The starting design was an 82-residue minibinder against a helicase associated domain-containing protein from Streptomycetaceae, possibly just one domain of it. Every structure and binding outcome described here was computed, not measured.

Target sequence: MQPLQAPSPTPAAGRAAKGPSKASQAFQRGLAALTQYIAREGHHRVPRSHTEQITVEGEVTPVRLGVFMSNTKQRRDKLGDPQRAALRELGIEWA

Starting design: SEERERRIRRILIWFAAMSGVNLNGYFDDAYEVISAAKNALEAKEKLMEFFEKNREKFEVKEEHFEKLLREFEEKLKEVLSQ

Structure prediction before any mutation:
Amino acid sequence: MQPLQAPSPTPAAGRAAKGPSKASQAFQRGLAALTQYIAREGHHRVPRSHTEQITVEGEVTPVRLGVFMSNTKQRRDKLGDPQRAALRELGIEWA
Amino acid sequence: SEERERRIRRILIWFAAMSGVNLNGYFDDAYEVISAAKNALEAKEKLMEFFEKNREKFEVKEEHFEKLLREFEEKLKEVLSQ
């Protein structure tokens, strides 16, 4: 009789070199969605309720782009220099 | 033209964001090699070489990175007039 427990498929986080934080990854997804939106629409006036779909690792992933724009503008004082530069390159004048 | 260069930079921002690479360290280097490319295929090839030299900096699986490179080329063709 073999006592098979539910598998533990999630080994502890690997010993890999440190990658970007989860907040940085969320910002990168917002940037990707914004870039896609601007390329399609020709402007950056994103409706507050707009959700933009991007492809992450082969999966279509929704990004709440309107919320991203609103939150990022509200917290623009906390943007780092690379984040500001990327937003300015996209034409975001308040960044 | 400056409009074309701006669109190229925006495609690179998209690529860096999707690849999970630090934008400041990757974007400047990648833009330099892309801005010298004569067409979208050459730009993709140069970016692929840059990726191979810096694989440990990317968090995207290799299979998905190839897919991102194909999307990059298609987006760039639209800018470079194919």
């Amino acid at each position: 009789m073999q006592p098979l427990q539910a598998p533990s498929p999630t080994p502890a986080a690997g010993r890999a070199a440190k990658g970007p934080s989860k907040a940085s990854q969320a910002f990168q997804r917002g940037l990707a969605a914004l870039t896609q939106y601007i390329a399609r629409e020709g402007h950056h006036r994103v409706p507050r309720s707009h959700t933009e779909q991007i492809t992450v690792e082969g999966e279509v992933t929704p990004v709440r782009l309107g919320v991203f724009m609103s939150n990022t503008k509200q917290r623009r004082d906390k943007l780092g220099d690379p984040q500001r530069a990327a937003l300015r390159e996209l034409g975001i004048e308040w960044a | 033209s400056e409009e074309r260069e701006r669109r190229i930079r925006r495609i690179l921002i998209w690529f860096a964001a999707m690849s999970g690479v630090n934008l400041n360290g990757y974007f400047d280097d990648a833009y330099e090699v892309i801005s010298a490319a004569k067409n979208a295929l050459e730009a993709k090839e140069k970016l692929m070489e840059f990726f191979e030299k810096n694989r440990e900096k990317f968090e995207v699986k290799e299979e998905h990175f190839e897919k991102l490179l194909r999307e990059f080329e298609e987006k760039l063709k639209e800018v470079l007039s194919q």

The binder lay with its first helix across the target's helices. R9 packed against target E89, while R10 hydrogen-bonded to the backbone of target E89 and L90. I13 sat among target L31, A86, E89 and L90, and W14, A17 and M18 gathered around target A32. Farther along, the backbone of V21 bonded to target Q28, and N24 touched target P82. Outside this stretch, E59 met target P20 and Q25, and H64 met target E57.

## Variant 1: I13M, E59I

With I13M and E59I, computed binding went down. No reliable pose emerged. Methionine is more flexible than the isoleucine that had rested by target L31 and L90, and I59 cannot make the glutamate's hydrogen bond to target Q25. Either change could have mattered.

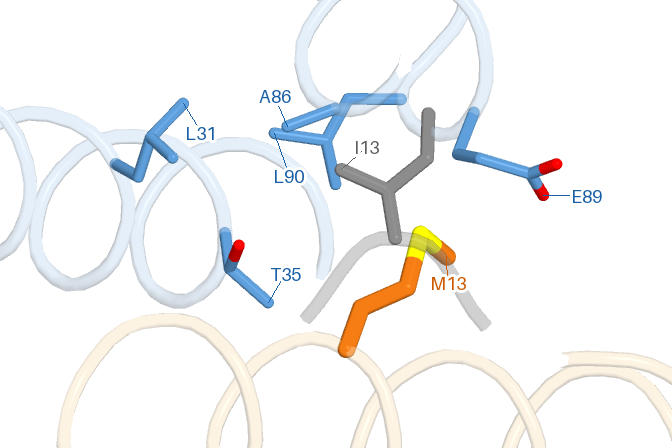
I13M near target L31, A86, E89 and L90, with the old side chain gray, the new one orange and target residues blue. Only one of the repeated predictions is pictured each time, with dashes for its possible hydrogen bonds; some don't hold up in repeat predictions, and the text doesn't count them.

## Variant 2: A17G, E59R

A17G with E59R ranked worse. The placement was uncertain. Glycine removed the methyl group that had touched target Q28 and A32, and it tends to loosen helices, while arginine reversed the charge beside target P20 and Q25.

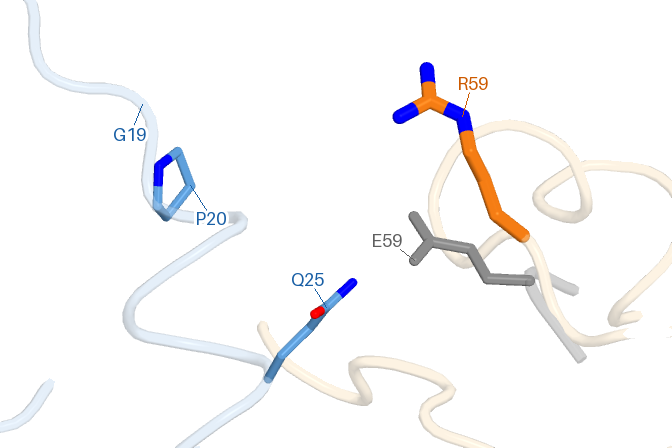
E59R with target G19, P20 and Q25.

## Variant 3: M18Q, E59F

The pair M18Q and E59F was inferior by the score. The new contacts could not be established. M18 had packed on target A32, T55 and V56, a largely nonpolar patch that may suit glutamine less well, and F59 had no group to bond with target Q25.

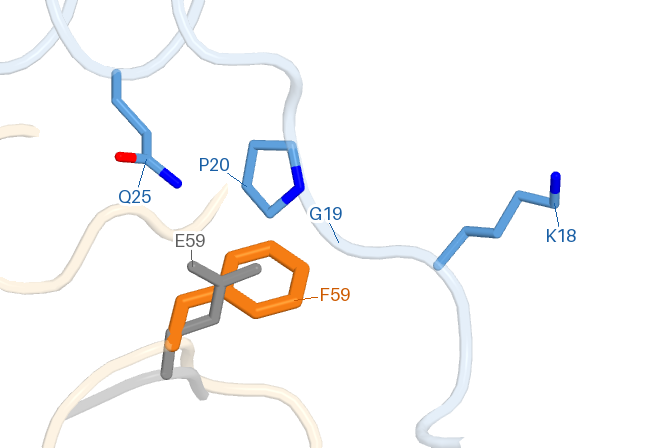
E59F laid onto the earlier pose, near target P20 and Q25.

## Variant 4: I13E, E59V

I13E and E59V were predicted to impair binding. The complex was again ill-defined. A carboxylate between target leucines and beside acidic E89 would plausibly be costly. However, all four variants so far had also replaced E59, so the effects could not be separated.

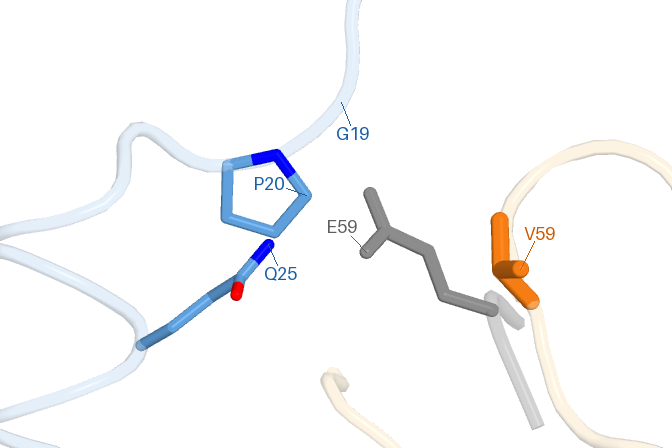
E59V laid onto the earlier pose, beside target G19, P20 and Q25.

## Variant 5: N24K, V60I

Combining N24K with V60I lowered computed binding. N24 had packed on target P82, and V60 had only grazed target E57. With no dependable pose, the cause remained unclear, and the starting design stayed as the parent sequence.

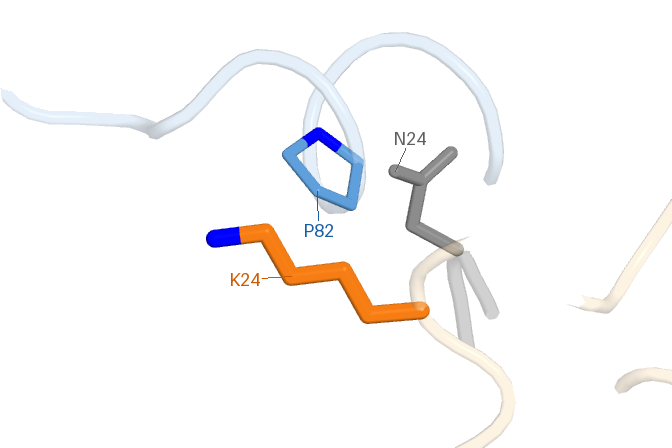
N24K laid onto the earlier pose, next to target P82.

## Variant 6: G20S, F51Y

G20S with F51Y ranked better and became the parent sequence. S20 only brushed target Q28, much as glycine had, and position 51 stayed off the interface. A17 exchanged target Q28 for L31. Serine may have steadied the first helix, but these small contact changes do not really explain the gain.

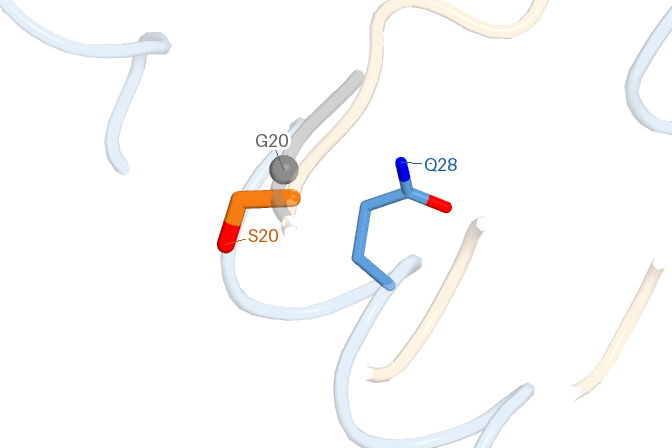
G20S beside target Q28.

## Variant 7: N24Y, H64R

After N24Y and H64R, computed binding fell steeply. The binder had no trustworthy position. N24 had by now been only marginally in touch with target P82, so a bulky ring there may have disturbed the binder's own loop. Arginine might seem suited to target E57, which H64 had contacted, but no such pairing could be established.

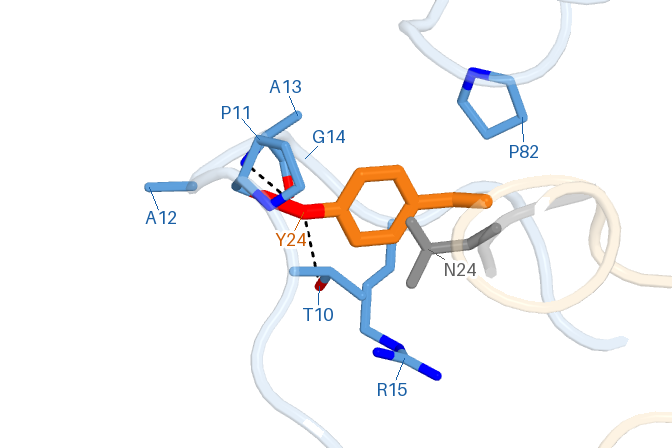
N24Y with target P82 and the stretch from T10 to R15.

## Variant 8: W14Q, E59Y

W14Q plus E59Y was far inferior by the score. No convincing pose was found. Glutamine gave up the broad indole face that had covered target T35, a plausible cost, although replacing E59 beside target P20 confounded the result.

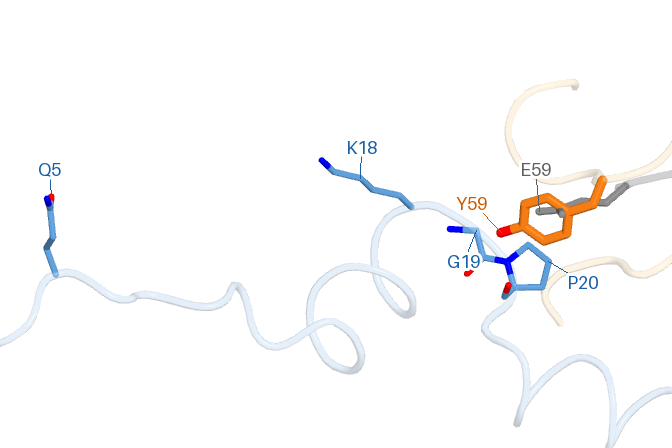
E59Y near target K18, G19 and P20.

## Variant 9: Y26L, E32L, E49K

Y26L, E32L and E49K together were predicted to improve binding greatly, and all were carried forward. Of the three, only L32 made a steady contact, packing on target P82 where the glutamate had made none. Leucine is a natural partner for a proline's nonpolar ring.

The pose also shifted. W14 reached target Q36, and V21 traded its backbone hydrogen bond to target Q28 for packing on Q28 and R29. I13 left target L31 and A86. The gain may therefore reflect the whole rearrangement and cannot be assigned to L32 alone.

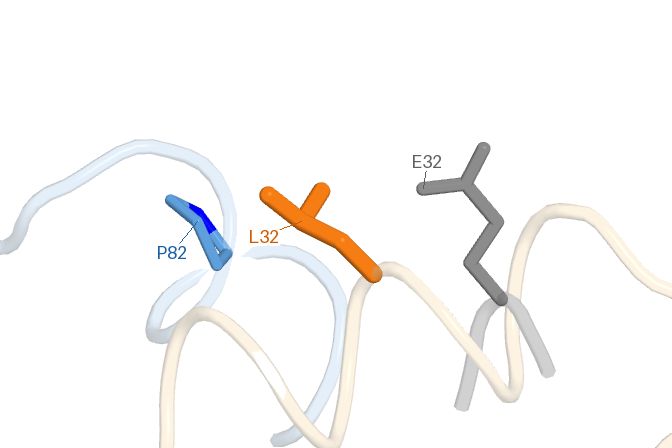
E32L against target P82, with the old binder laid onto the new pose.

## Variant 10: R9F, R10K

R9F with R10K ranked much worse. R9 had formed a salt bridge with target E89, whereas F9 found no steady partner. K10 still packed on target L90 but lacked the arginine's hydrogen bonds to the backbone of E89 and L90. The binder moved, and Y31 lost its hydrogen bond to target E89. Stripping polar contacts from this helix end probably accounted for the decline.

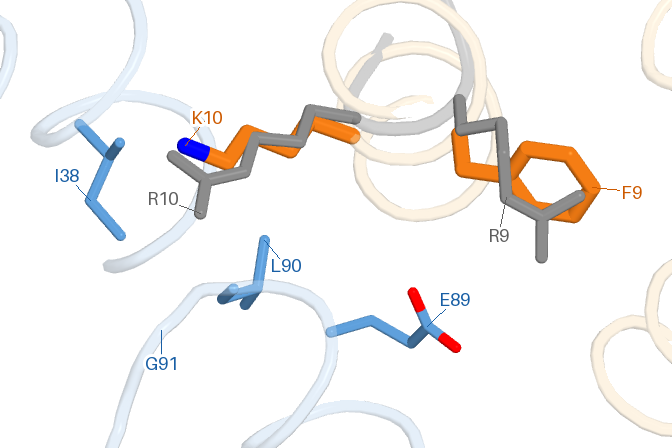
R9F and R10K around target E89, L90 and G91.

## Variant 11: R10K, Y31Q, E59S

Computed binding dropped sharply with R10K, Y31Q and E59S. The pose was unresolved. E59 no longer had a steady target contact in the parent sequence, which makes the other mutations likelier causes. Lysine offers fewer hydrogen-bonding options than arginine, and glutamine lacks the ring that Y31 had laid over target P82, A85 and A86.

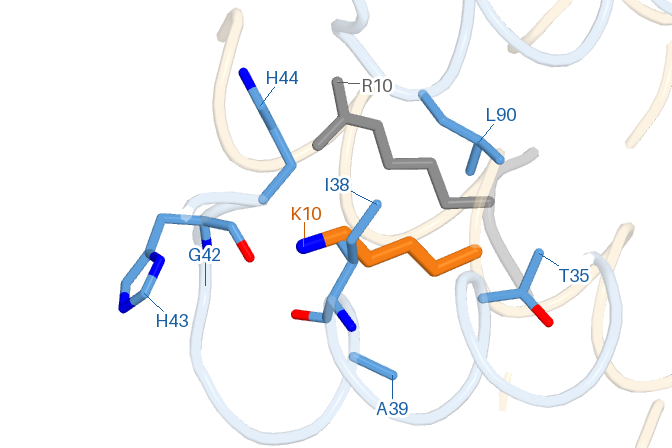
R10K laid onto the earlier pose, near target T35, I38 and L90.

## Variant 12: L26E, H64I

L26E with H64I was superior by the score and became the new parent sequence. E26 packed on target P20, where leucine had made no steady contact. Nearby, the backbones of G25 and F27 gained hydrogen bonds to target Q28, and F27 also packed on it. I64 still touched target E57 without the histidine's hydrogen bond, and W14 left target Q36. Better seating of the loop around Q28 seems the likeliest benefit, though neither mutation was tested alone.

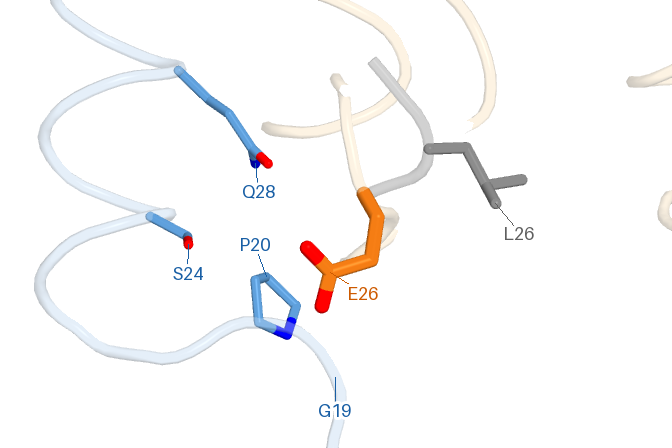
L26E with target P20, S24 and Q28.

## Variant 13: A17S, N22I, G25S

The combination A17S, N22I and G25S ranked far worse. S17 kept the packing on target L31 and A32. I22, however, lost the asparagine's hydrogen bonds to the backbone of target T55 and E57, along with its packing on V56. S25 lost the backbone bond to target Q28, perhaps because the loop needs a conformation that glycine adopts more easily. The salt bridge from K61 to target E57 also disappeared.

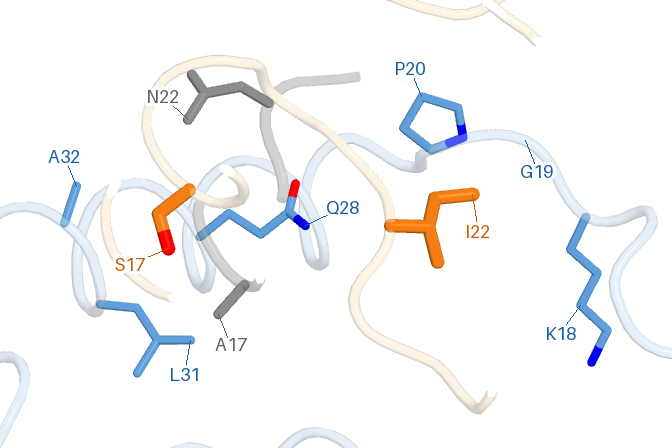
N22I and A17S near target P20, Q28, L31 and A32, with the old binder laid onto the new pose.

## Variant 14: G25L, E26L, A37G

G25L, E26L and A37G were predicted to impair binding severely. The two leucines lost the loop's contacts with target Q28 and P20, while position 37 remained away from the target. In the shifted pose, I13 and L23 found new packing, but S20 left target Q28 and V21 left target R29 and V56. Since leucine at 26 had been tolerated earlier, replacing G25 was a plausible additional cost.

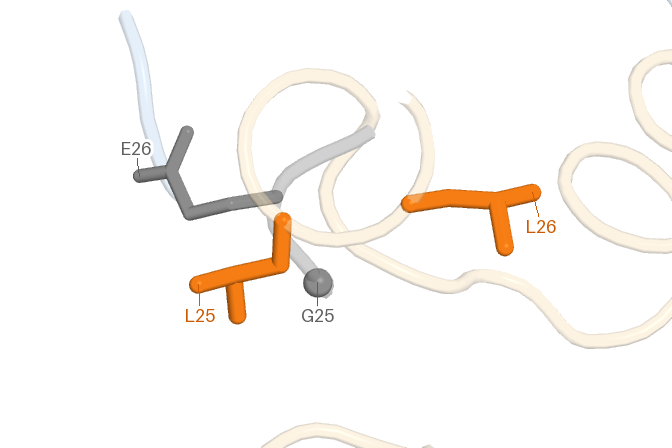
G25L and E26L, with the old binder laid onto the new pose and no target residue close enough to draw.

## Variant 15: N22P, F27M, D28S

With N22P, F27M and D28S, computed binding went down a long way. None of the new residues held a steady contact, and the pose changed. Proline cannot donate the hydrogen bonds N22 had made to the target backbone, and it can distort a helix. F27 had spanned target Q28, L31 and A86, and D28 had touched target P82. A regained backbone bond from V21 to target Q28 apparently did not compensate.

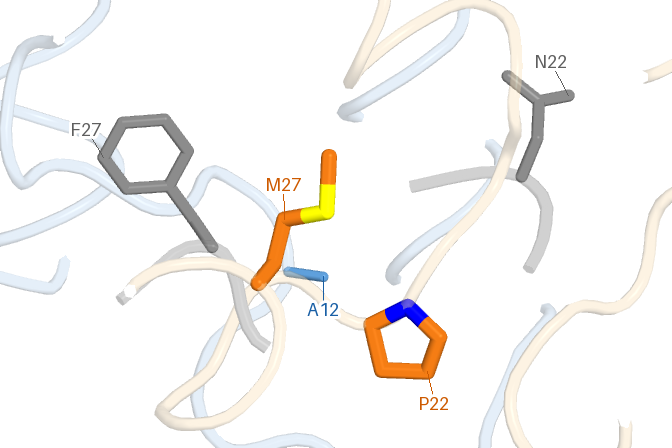
F27M and N22P with target A12, the old binder laid onto the new pose.

## Variant 16: V21E, Y31F

V21E with Y31F proved far inferior by the score. F31 retained the tyrosine's packing on target P82, A85 and A86. E21 even gained a salt bridge with target R29, but it stopped packing on Q28. Meanwhile N22 lost its bond to target T55, G25 its bond to target Q28, and E26 its contact with target P20. The longer, charged side chain may have unsettled this region at a cost exceeding the ion pair's benefit.

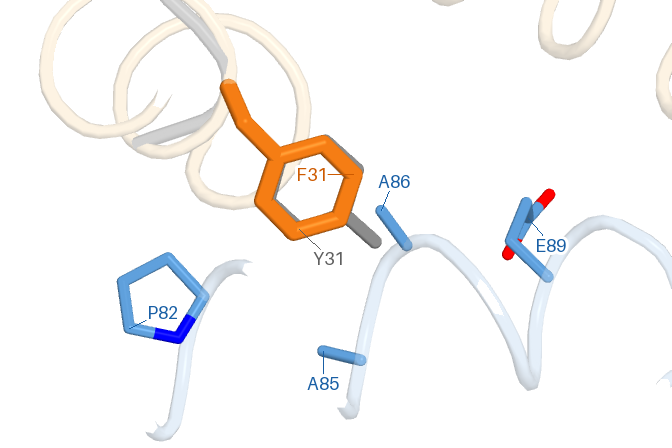
Y31F over target P82, A85, A86 and E89.

## Variant 17: S19V, S35K

S19V and S35K left computed binding essentially unchanged, and the parent sequence was kept. Position 19 stayed out of contact, while K35 newly reached target A85. R10 lost its bonds to the target backbone but packed on target T35 and I38, and I13 also reached T35. F27 lost its bond to target Q28. The added packing may have offset the missing hydrogen bonds.

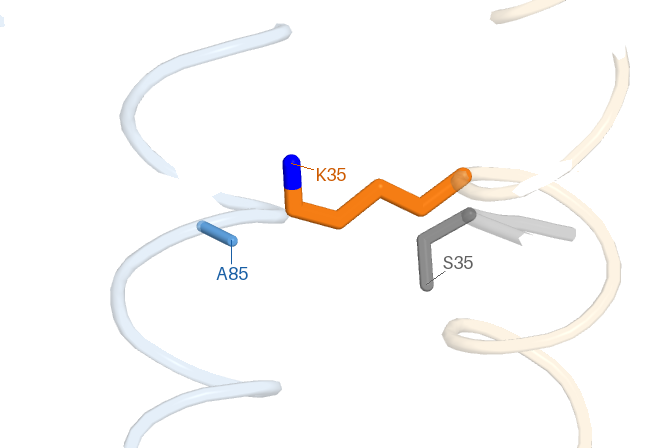
S35K beside target A85.

## Variant 18: R9L, R10E, Y31W

R9L, R10E and Y31W ranked much worse. L9 could not form the salt bridge with target E89. E10 still touched target L90, but a carboxylate cannot donate hydrogen bonds to backbone carbonyls and would probably be repelled by E89. The larger W31 kept only target A86 from the tyrosine's patch. As the pose shifted, the loop lost its hold on target Q28 and P20, although M18 reached target I54.

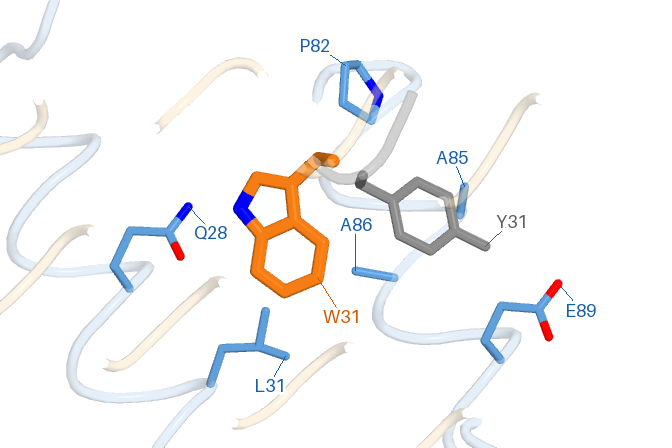
Y31W near target P82, A85, A86 and E89.

## Variant 19: R6H, A17Y

R6H with A17Y was predicted to weaken binding greatly. Position 6 had no steady contact before or after. Y17 kept target L31 and A32 and extended to T35 and A86, but R10 lost its bonds to the target backbone and S20 left target Q28. The ring may have wedged the first helix out of position despite touching more surface.

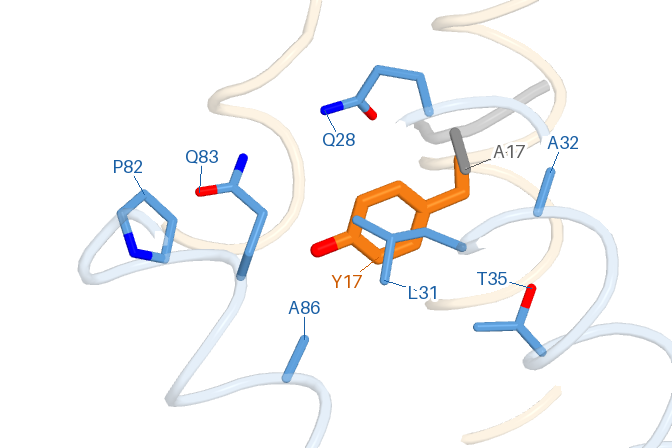
A17Y among target L31, A32, T35 and A86.

## The final design

The best design was variant 12, which ranked far better than the start and had a confidently predicted interface. It carried G20S, Y26E (by way of leucine), E32L, E49K, F51Y and H64I.

Final sequence: SEERERRIRRILIWFAAMSSVNLNGEFDDAYLVISAAKNALEAKEKLMKFYEKNREKFEVKEEIFEKLLREFEEKLKEVLSQ

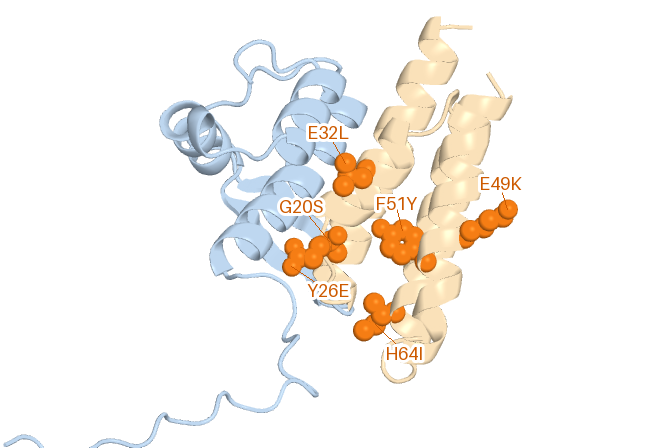
The final complex, with the target pale blue, the binder pale orange and side chains that differ from the start as orange spheres.

## What the target wants

Because mutations always came in groups, the preferences at single positions are inferences. The predictions favor a helix with arginines at 9 and 10, serving the side chain of target E89 and the backbone of E89 and L90. Along that helix, they favor nonpolar I13, W14 and M18, with a small alanine at 17 against target L31 and A32.

Around target Q28, the favored arrangement is compact, nonpolar V21 and a loop with G25 and E26, allowing the backbone at 25 and 27 to hydrogen-bond to the glutamine. N22 supplies polar contacts to the backbone of target T55 and E57, and K61 pairs with E57. On the second helix, aromatic F27 and Y31 together with L32 cover the patch formed by target L31, P82, A85 and A86.

The predictions argue against removing the arginines, enlarging position 17, putting an acid at 13 or 21, and replacing N22 or G25. An extra salt bridge or broader packing did not pay when the surrounding hydrogen bonds were lost.